Interviewer: The target is ferredoxin: MAHVVAEPCFDCKYTDCVVVCPVDCFYEGAQMLYIHPDECIDCEACVPECPVEAIFHEDNLPEEWKEFTALNAEMSPQSPNINEKKDALEAESCDKSRKRS

The starting nanobody is: QVQLVESGGGLVQPGGSLRLSCAASGRDFSYDNLLSMAWFRQAPGQGLEAVATIKIRTNPIYYADSVKGRFTISRDNSKNTLYLQMNSLRAEDTAVYYCAAADRDERYFMYWGQGTLVTVSS

Predicted complex (target, then binder):
């Protein structure tokens, strides 16, 4: 079992979460981050760090976002590893109203 | 190579405390070669659970919800030792506790101690 980055990350790419991962299993896509499901140790350290609450345990992933499980698995091996915080993307589709303090 | 040796386990009453130690060594051992260290535990009939982790260079710490506020992970670089202070122990904390280290290059927990048994019972 692993954690999954879901739709609220898309076009926002707040990278607060990558710093706390004890195995650095985050990967950077053009519009969102991905967690590599085979590298993830399922520790939940990253969940409270996401400003838009985009990260879920696979078993708790909302039904409307279940396709993100496969997307994270497919895209993480094709994407560069990210382990340092970067400026957020905050592109056109980013729902900034979901941001928490 | 990294060698990990745990100590400090034993029998303790509910509400009691124990301090686990994990001595790290190796011919060319350096903490700079590690990404993270962690304590895992395994209760009878259960899988491994990550109890606490610490990233070596940047120092973020994670605790499982079941131990938050009761357990404290720490390290002493001068002694190459990782600690787990366990307070307010409960019967459900009974498990074999393992010290583990993730290599910076491979980025998974590849070094494991032998485990130390903690039994919480009256």
């Amino acid at each position: 079992m692993a954690h999954v980055v879901a739709e609220p990350c898309f076009d926002c790419k707040y990278t607060d979460c990558v710093v706390v991962c004890p195995v650095d299993c985050f990967y950077e896509g053009a519009q969102m981050l991905y967690i590599h499901p085979d590298e993830c140790i399922d520790c939940e350290a990253c969940v409270p760090e996401c400003p838009v609450e985009a990260i879920f345990h696979e078993d708790n992933l909302p039904e409307e976002w279940k396709e993100f499980t496969a997307l994270n698995a497919e895209m993480s091996p094709q994407s560069p590893n990210i382990n340092e915080k970067k400026d957020a993307l905050e592109a056109e589709s980013c729902d900034k109203s979901r941001k928490r303090s | 190579q990294v060698q990990l040796v745990e100590s400090g386990g034993g029998l303790v009453q509910p509400g009691g405390s124990l301090r686990l130690s994990c001595a790290a060594s190796g011919r060319d051992f350096s903490y700079d070669n590690l990404l993270s260290m962690a304590w895992f535990r395994q209760a009878p009939g259960q899988g491994l659970e990550a109890v606490a982790t610490i990233k070596i260079r940047t120092n973020p710490i994670y605790y499982a919800d079941s131990v938050k506020g009761r357990f404290t992970i720490s390290r002493d670089n001068s002694k190459n030792t990782l600690y787990l202070q366990m307070n307010s122990l409960r019967a459900e904390d009974t498990a074999v506790y393992y010290c583990a280290a993730a290599d910076r290059d491979e980025r998974y927990f590849m070094y494991w101690g032998q485990g130390t048994l903690v039994t919480v019972s009256s």

Every structure and binding outcome discussed here is computed rather than measured.

Numbering sequentially along each chain, what does leucine in place of the binder's Tyr108 do?

Designer: It is predicted to be helpful, and this mutant becomes the template, the design on which further mutations are made. The tyrosine, in CDR3, only grazes target Val23, and leucine has no steady contact. Meanwhile, binder Tyr62 shifts its hydrogen bond from the backbone of target Cys43 to that of Glu44. These small differences don't clearly explain the gain.

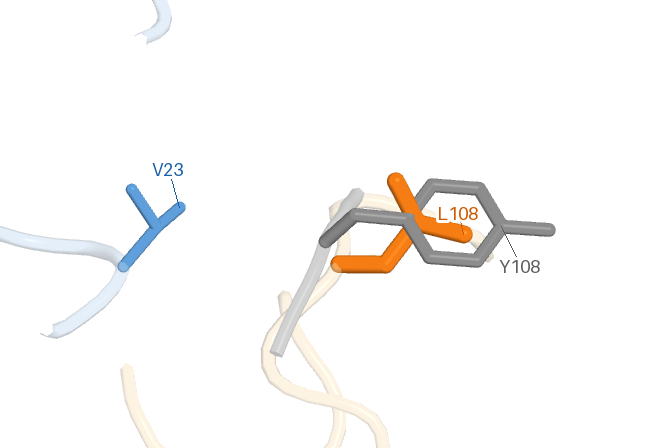
Leucine in place of Tyr108 near target Val23, with the old side chain gray, the new one orange and the target blue. Dashes in these pictures mark polar contacts in a single prediction; the description keeps to bonds found in a majority of the models.

Interviewer: What about tyrosine in place of Leu35, isoleucine in place of Lys55 and valine in place of Ala102, together?

Designer: That combination is predicted to be very harmful. In the template, Leu35 of CDR1 rests against target Pro22, Val23 and Asp24, while Ala102 of CDR3 just brushes Pro22. Lys55 of CDR2 lies along target Val20 to Pro22, hydrogen-bonds to the backbone of Val19 and Cys21, and forms a salt bridge with Asp24. The mutant has no reliable modelled position. Isoleucine cannot make lysine's polar bonds, a plausible cause, but any of the mutations could contribute.

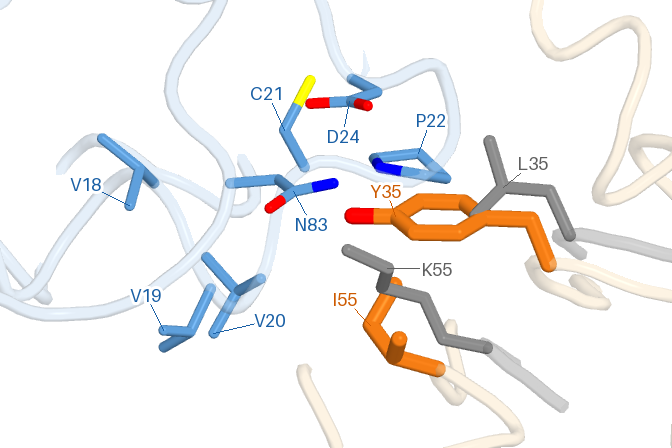
Isoleucine in place of Lys55 and tyrosine in place of Leu35, with target residues including Val19 to Pro22 and Asp24.

Interviewer: And phenylalanine in place of Asp103?

Designer: It is predicted to be severely harmful. This CDR3 aspartate has no lasting contact with ferredoxin, yet the mutant cannot be placed with confidence. The contacts offer no explanation, though aspartate may support the loop's shape.

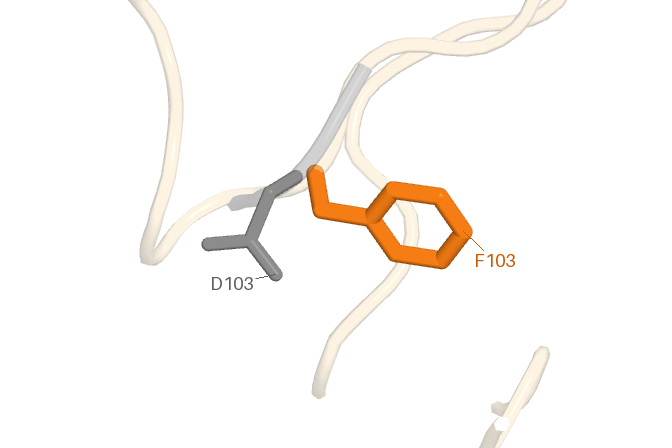
Phenylalanine in place of Asp103, with no target residue close enough to show.

Interviewer: How does isoleucine in place of Pro60 fare?

Designer: This mutation is predicted to be helpful, and it joins the template. The CDR2 proline touches target Val20, whereas isoleucine reaches both Val19 and Val20. A longer, branched hydrocarbon probably covers these nonpolar helix residues better.

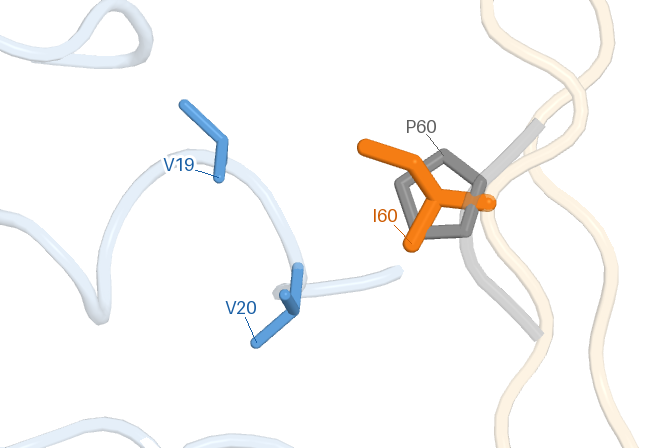
Isoleucine in place of Pro60, beside target Val19 and Val20.

Interviewer: What happens with leucine in place of Arg104?

Designer: The swap is predicted to be harmless but brings no real gain, so the template keeps arginine. Neither side chain steadily engages the target from this CDR3 position, which may explain the indifference. Binder Phe109 loses touch with target Pro22 at no evident cost.

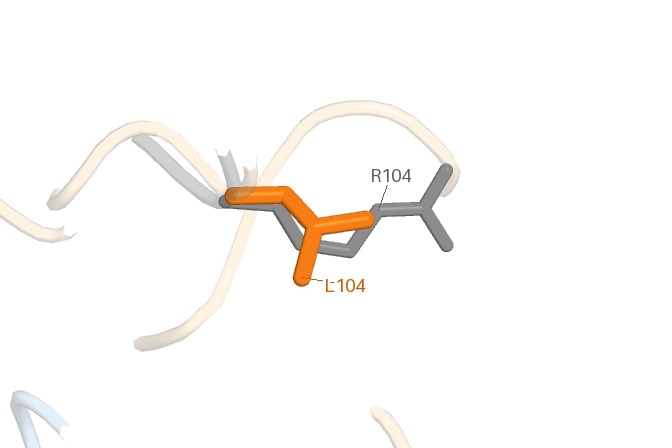
Leucine in place of Arg104, with no target residue near enough to draw.

Interviewer: Suppose we combine tyrosine in place of Asp32, isoleucine in place of Leu35 and isoleucine in place of Phe109?

Designer: Together they are predicted to be helpful, and all three enter the template. Binder position 32, in CDR1, makes no steady contact before or after. Ile35 keeps target Val23 and Asp24 but lets go of Pro22. In CDR3, Ile109 gives up phenylalanine's contacts with target Pro22, Val23 and Ile41.

The gains appear elsewhere. The binder's framework Phe40 now meets target Ile41. Binder Arg104 takes over hydrogen bonds to the backbone of target Val23 and Asp24 from binder Arg107, which also loses its bond to target Tyr27. This suggests a favorable rearrangement of CDR3, but no single mutation can be credited.

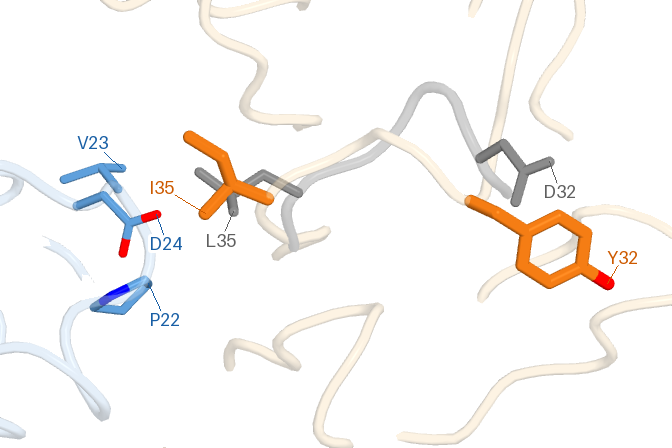
Isoleucine in place of Leu35 and tyrosine in place of Asp32, with target Pro22, Val23 and Asp24.

Interviewer: What does leucine in place of Tyr62 do?

Designer: It is predicted to be very harmful. The CDR2 tyrosine lies across target Cys43, Glu44 and Ala45. Leucine retains Ala45 and picks up Pro22, but leaves the others. The broad aromatic ring seems better suited to covering that target loop.

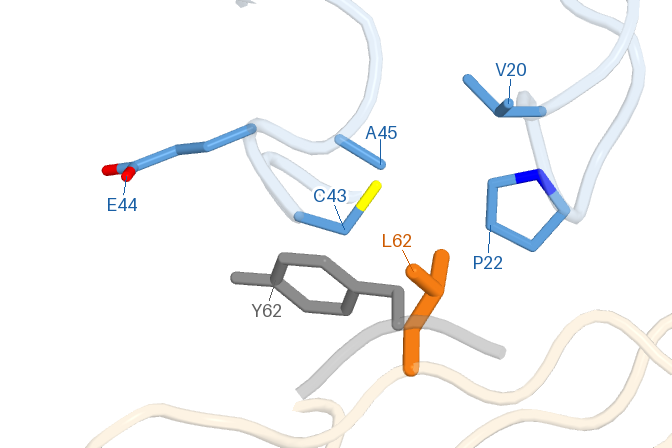
Leucine in place of Tyr62, with target Val20, Pro22 and Cys43 to Ala45.

Interviewer: And leucine in place of Ser36?

Designer: This is also predicted to be strongly harmful. The CDR1 serine sits against target Pro22 and hydrogen-bonds to its backbone. With leucine, no dependable binding arrangement emerges. Added bulk and loss of the hydroxyl are both plausible reasons.

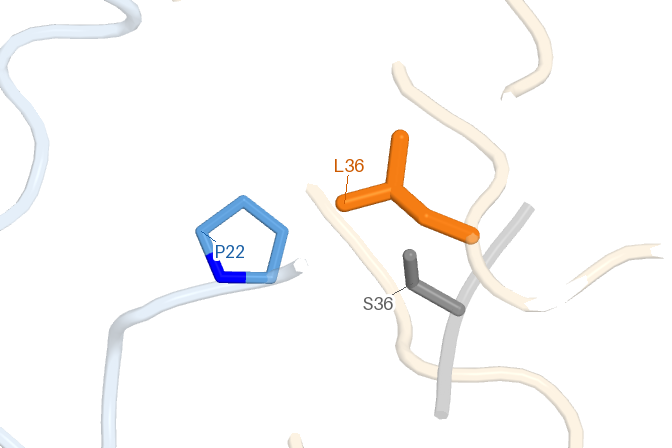
Leucine in place of Ser36, next to target Pro22.

Interviewer: What about a polar residue there, glutamate in place of Ser36?

Designer: Glutamate is predicted to be very harmful too, and the binder's placement is again uncertain. It is longer than serine, and its carboxylate cannot donate a hydrogen bond to the backbone of target Pro22. Polarity alone apparently isn't enough.

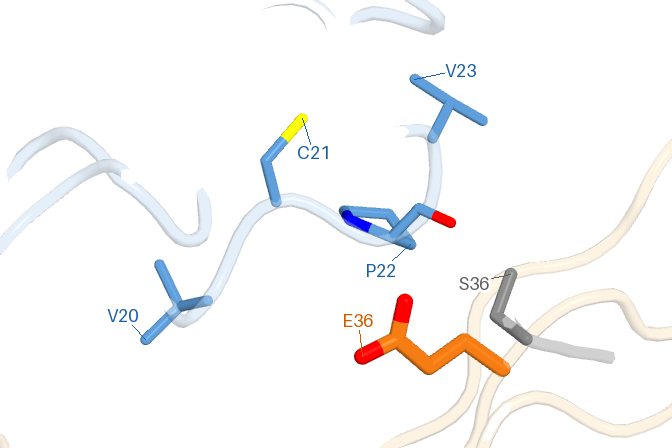
Glutamate in place of Ser36, with target Val20 to Val23.

Interviewer: Take leucine in place of Ile35, leucine in place of Tyr62 and proline in place of Arg104. What follows?

Designer: The set is predicted to be severely harmful, with no trustworthy model of the complex. In the present template, Arg104 hydrogen-bonds to target Tyr27 and the backbone of Val23 and Asp24, pairs with Glu39 and touches Asn81. Proline cannot supply those polar bonds. The mutant also alters binder Ile35, which lies against target Val23 and Asp24, and removes the ring covering target Cys43 to Ala45. Since Leu62 alone is predicted to be very harmful, proline's share is unknown.

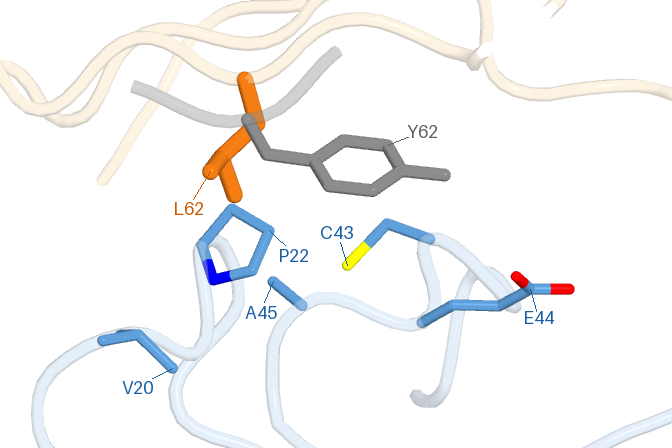
Leucine in place of Tyr62 in the combined mutant, with target Val20, Pro22 and Cys43 to Ala45.

Interviewer: What if tyrosine returns in place of Leu108?

Designer: The reversal is predicted to be very harmful. In this template, leucine does have partners, target Val23 and Glu39, and tyrosine keeps only Glu39. Binder Arg104 loses its bond to the backbone of target Val23, and binder Ala50 replaces Tyr62 against target Cys43. The larger ring may shift how the whole binder sits.

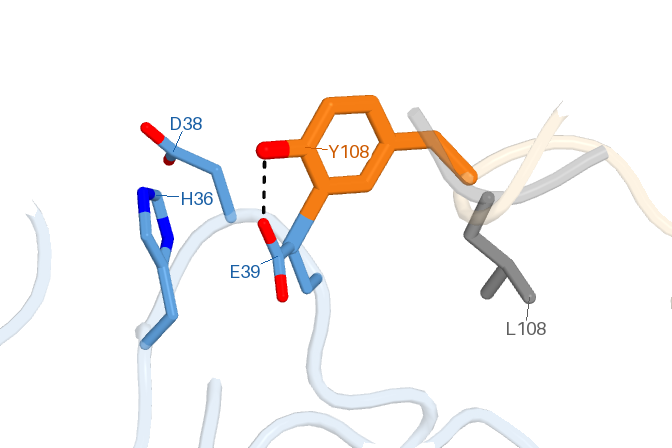
Tyrosine in place of Leu108, with the old binder laid onto the new pose near target His36, Asp38 and Glu39.

Interviewer: How does a mutant with tyrosine in place of Ser36, histidine in place of Lys55 and leucine in place of Ala102 fare?

Designer: It is predicted to be severely harmful, and it has no reliable placement. Serine's bond to target Pro22 and lysine's bonds to target Val19, Cys21 and Asp24 are all at stake, while leucine adds bulk where alanine skims target Pro22 and Val23. Their effects can't be separated.

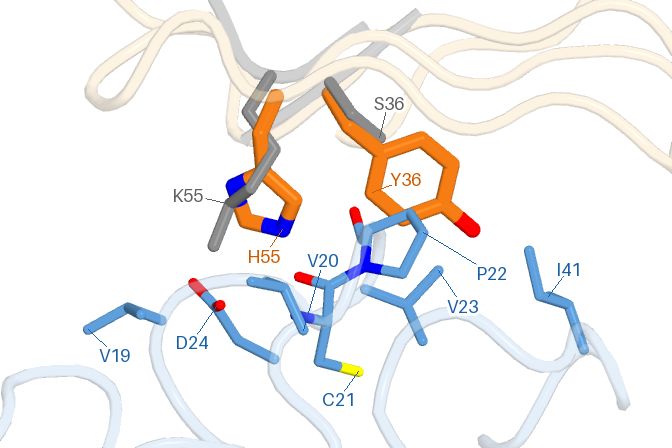
Histidine in place of Lys55 and tyrosine in place of Ser36, laid onto the template's pose near target Val19 to Asp24 and Ile41.

Interviewer: What about aspartate in place of Ser36?

Designer: Aspartate is predicted to be very harmful, leaving the complex uncertain. Though short, it cannot donate serine's hydrogen bond to target Pro22, and it may be repelled by target Asp24.

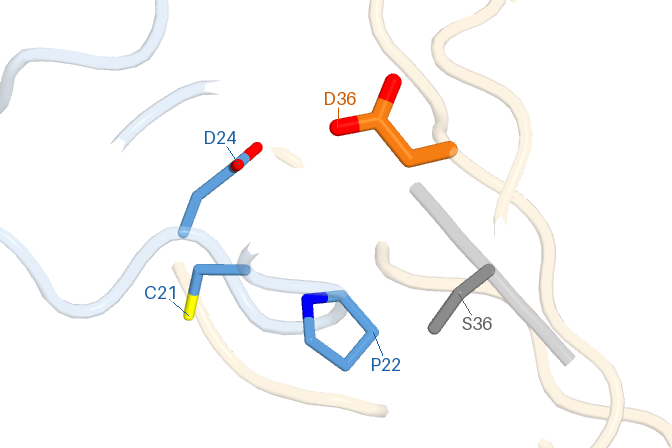
Aspartate in place of Ser36, with target Cys21, Pro22 and Asp24.

Interviewer: And isoleucine in place of Leu108?

Designer: That is predicted to be harmful, though less so than tyrosine, and leucine stays. Isoleucine touches the same target residues as leucine, Val23 and Glu39, so the contacts don't account for the loss. Branching closer to the backbone may fit less comfortably.

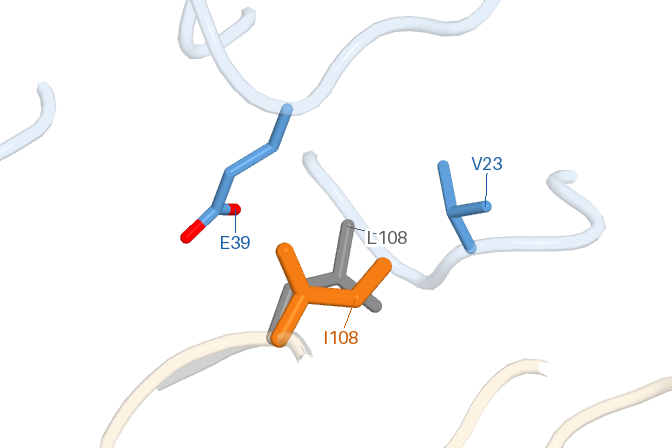
Isoleucine in place of Leu108, beside target Val23 and Glu39.

Interviewer: How about arginine in place of Ile35?

Designer: It is predicted to be strongly harmful. Arginine keeps isoleucine's contacts with target Val23 and Asp24 and adds a salt bridge to Asp24. But binder Arg104 loses its bond to target Val23, and binder Tyr62 leaves target Cys43. The new charge pair apparently cannot repay that disturbance.

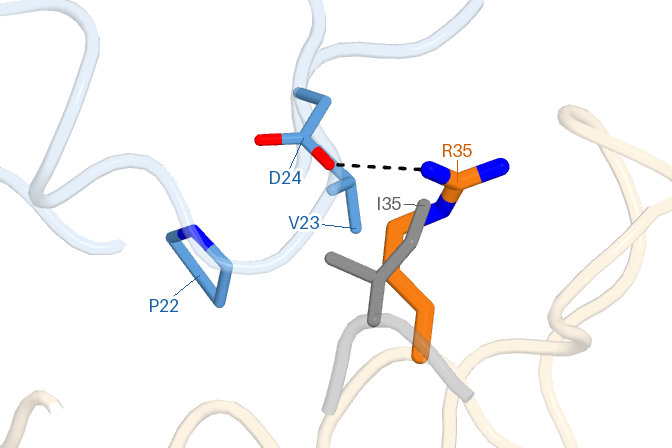
Arginine in place of Ile35, with target Pro22, Val23 and Asp24.

Interviewer: What does arginine in place of Leu108 do?

Designer: This mutation is predicted to be very harmful. Where leucine rests against target Val23 and Glu39, arginine only grazes them and forms no salt bridge. Binder Arg104 again loses its bond to target Val23. Fit seems to matter more here than charge.

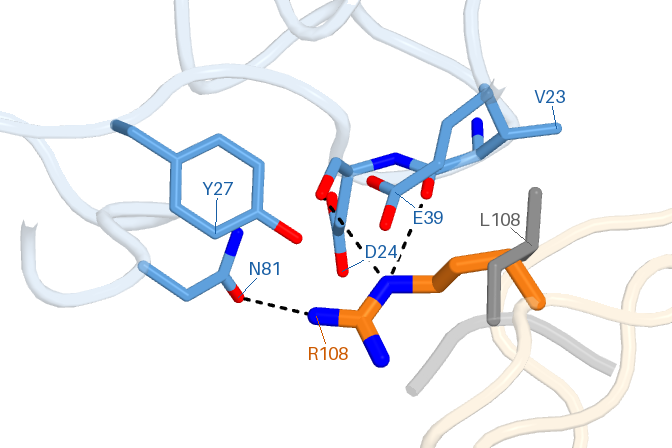
Arginine in place of Leu108, with target Val23, Asp24, Tyr27, Glu39 and Asn81.

Interviewer: And phenylalanine in place of Ser36?

Designer: It is predicted to be severely harmful, with no convincing bound position. Like leucine, glutamate and aspartate, it is larger than serine and lacks the hydroxyl, so it probably spoils the close, hydrogen-bonded fit to target Pro22.

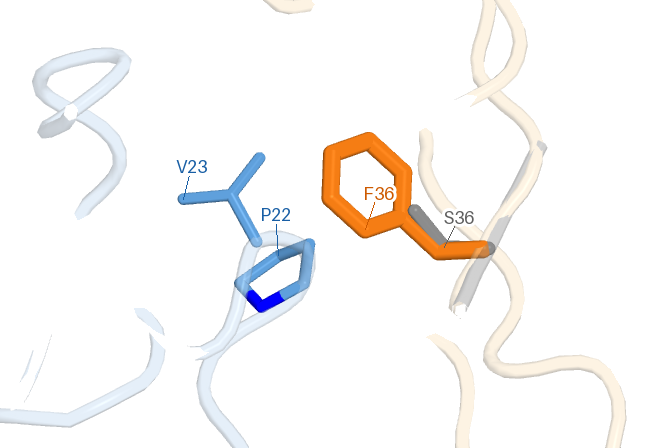
Phenylalanine in place of Ser36, laid onto the template's pose beside target Pro22 and Val23.

Interviewer: Which design ranks highest overall?

Designer: The template carrying Tyr32, Ile35, Ile60, Leu108 and Ile109. It is predicted to be far better than the start, with a confidently modelled interface: QVQLVESGGGLVQPGGSLRLSCAASGRDFSYYNLISMAWFRQAPGQGLEAVATIKIRTNIIYYADSVKGRFTISRDNSKNTLYLQMNSLRAEDTAVYYCAAADRDERLIMYWGQGTLVTVSS

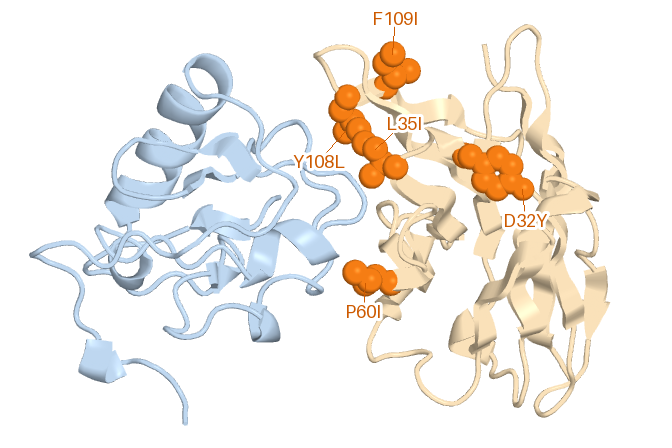
The whole complex, with ferredoxin pale blue, the binder pale orange and side chains that differ from the start as orange spheres.

Interviewer: What does this target want from a binder?

Designer: The predictions favor a close fit around target Val19 to Asp24. On the binder, that means a small hydrogen-bonding serine at 36, lysine at 55 for backbone bonds and a salt bridge, and aliphatic side chains at 35 and 60. They also favor Tyr62 across target Cys43 to Ala45, Leu108 against target Val23 and Glu39, and Arg104 bonding to target Val23, Asp24, Tyr27 and Glu39.

They disfavor bulk or negative charge at binder position 36, leucine at 62, phenylalanine at 103, and even a modest change of shape at 108. Arginine at 35 or 108 is disfavored as well, although acidic target residues lie close by.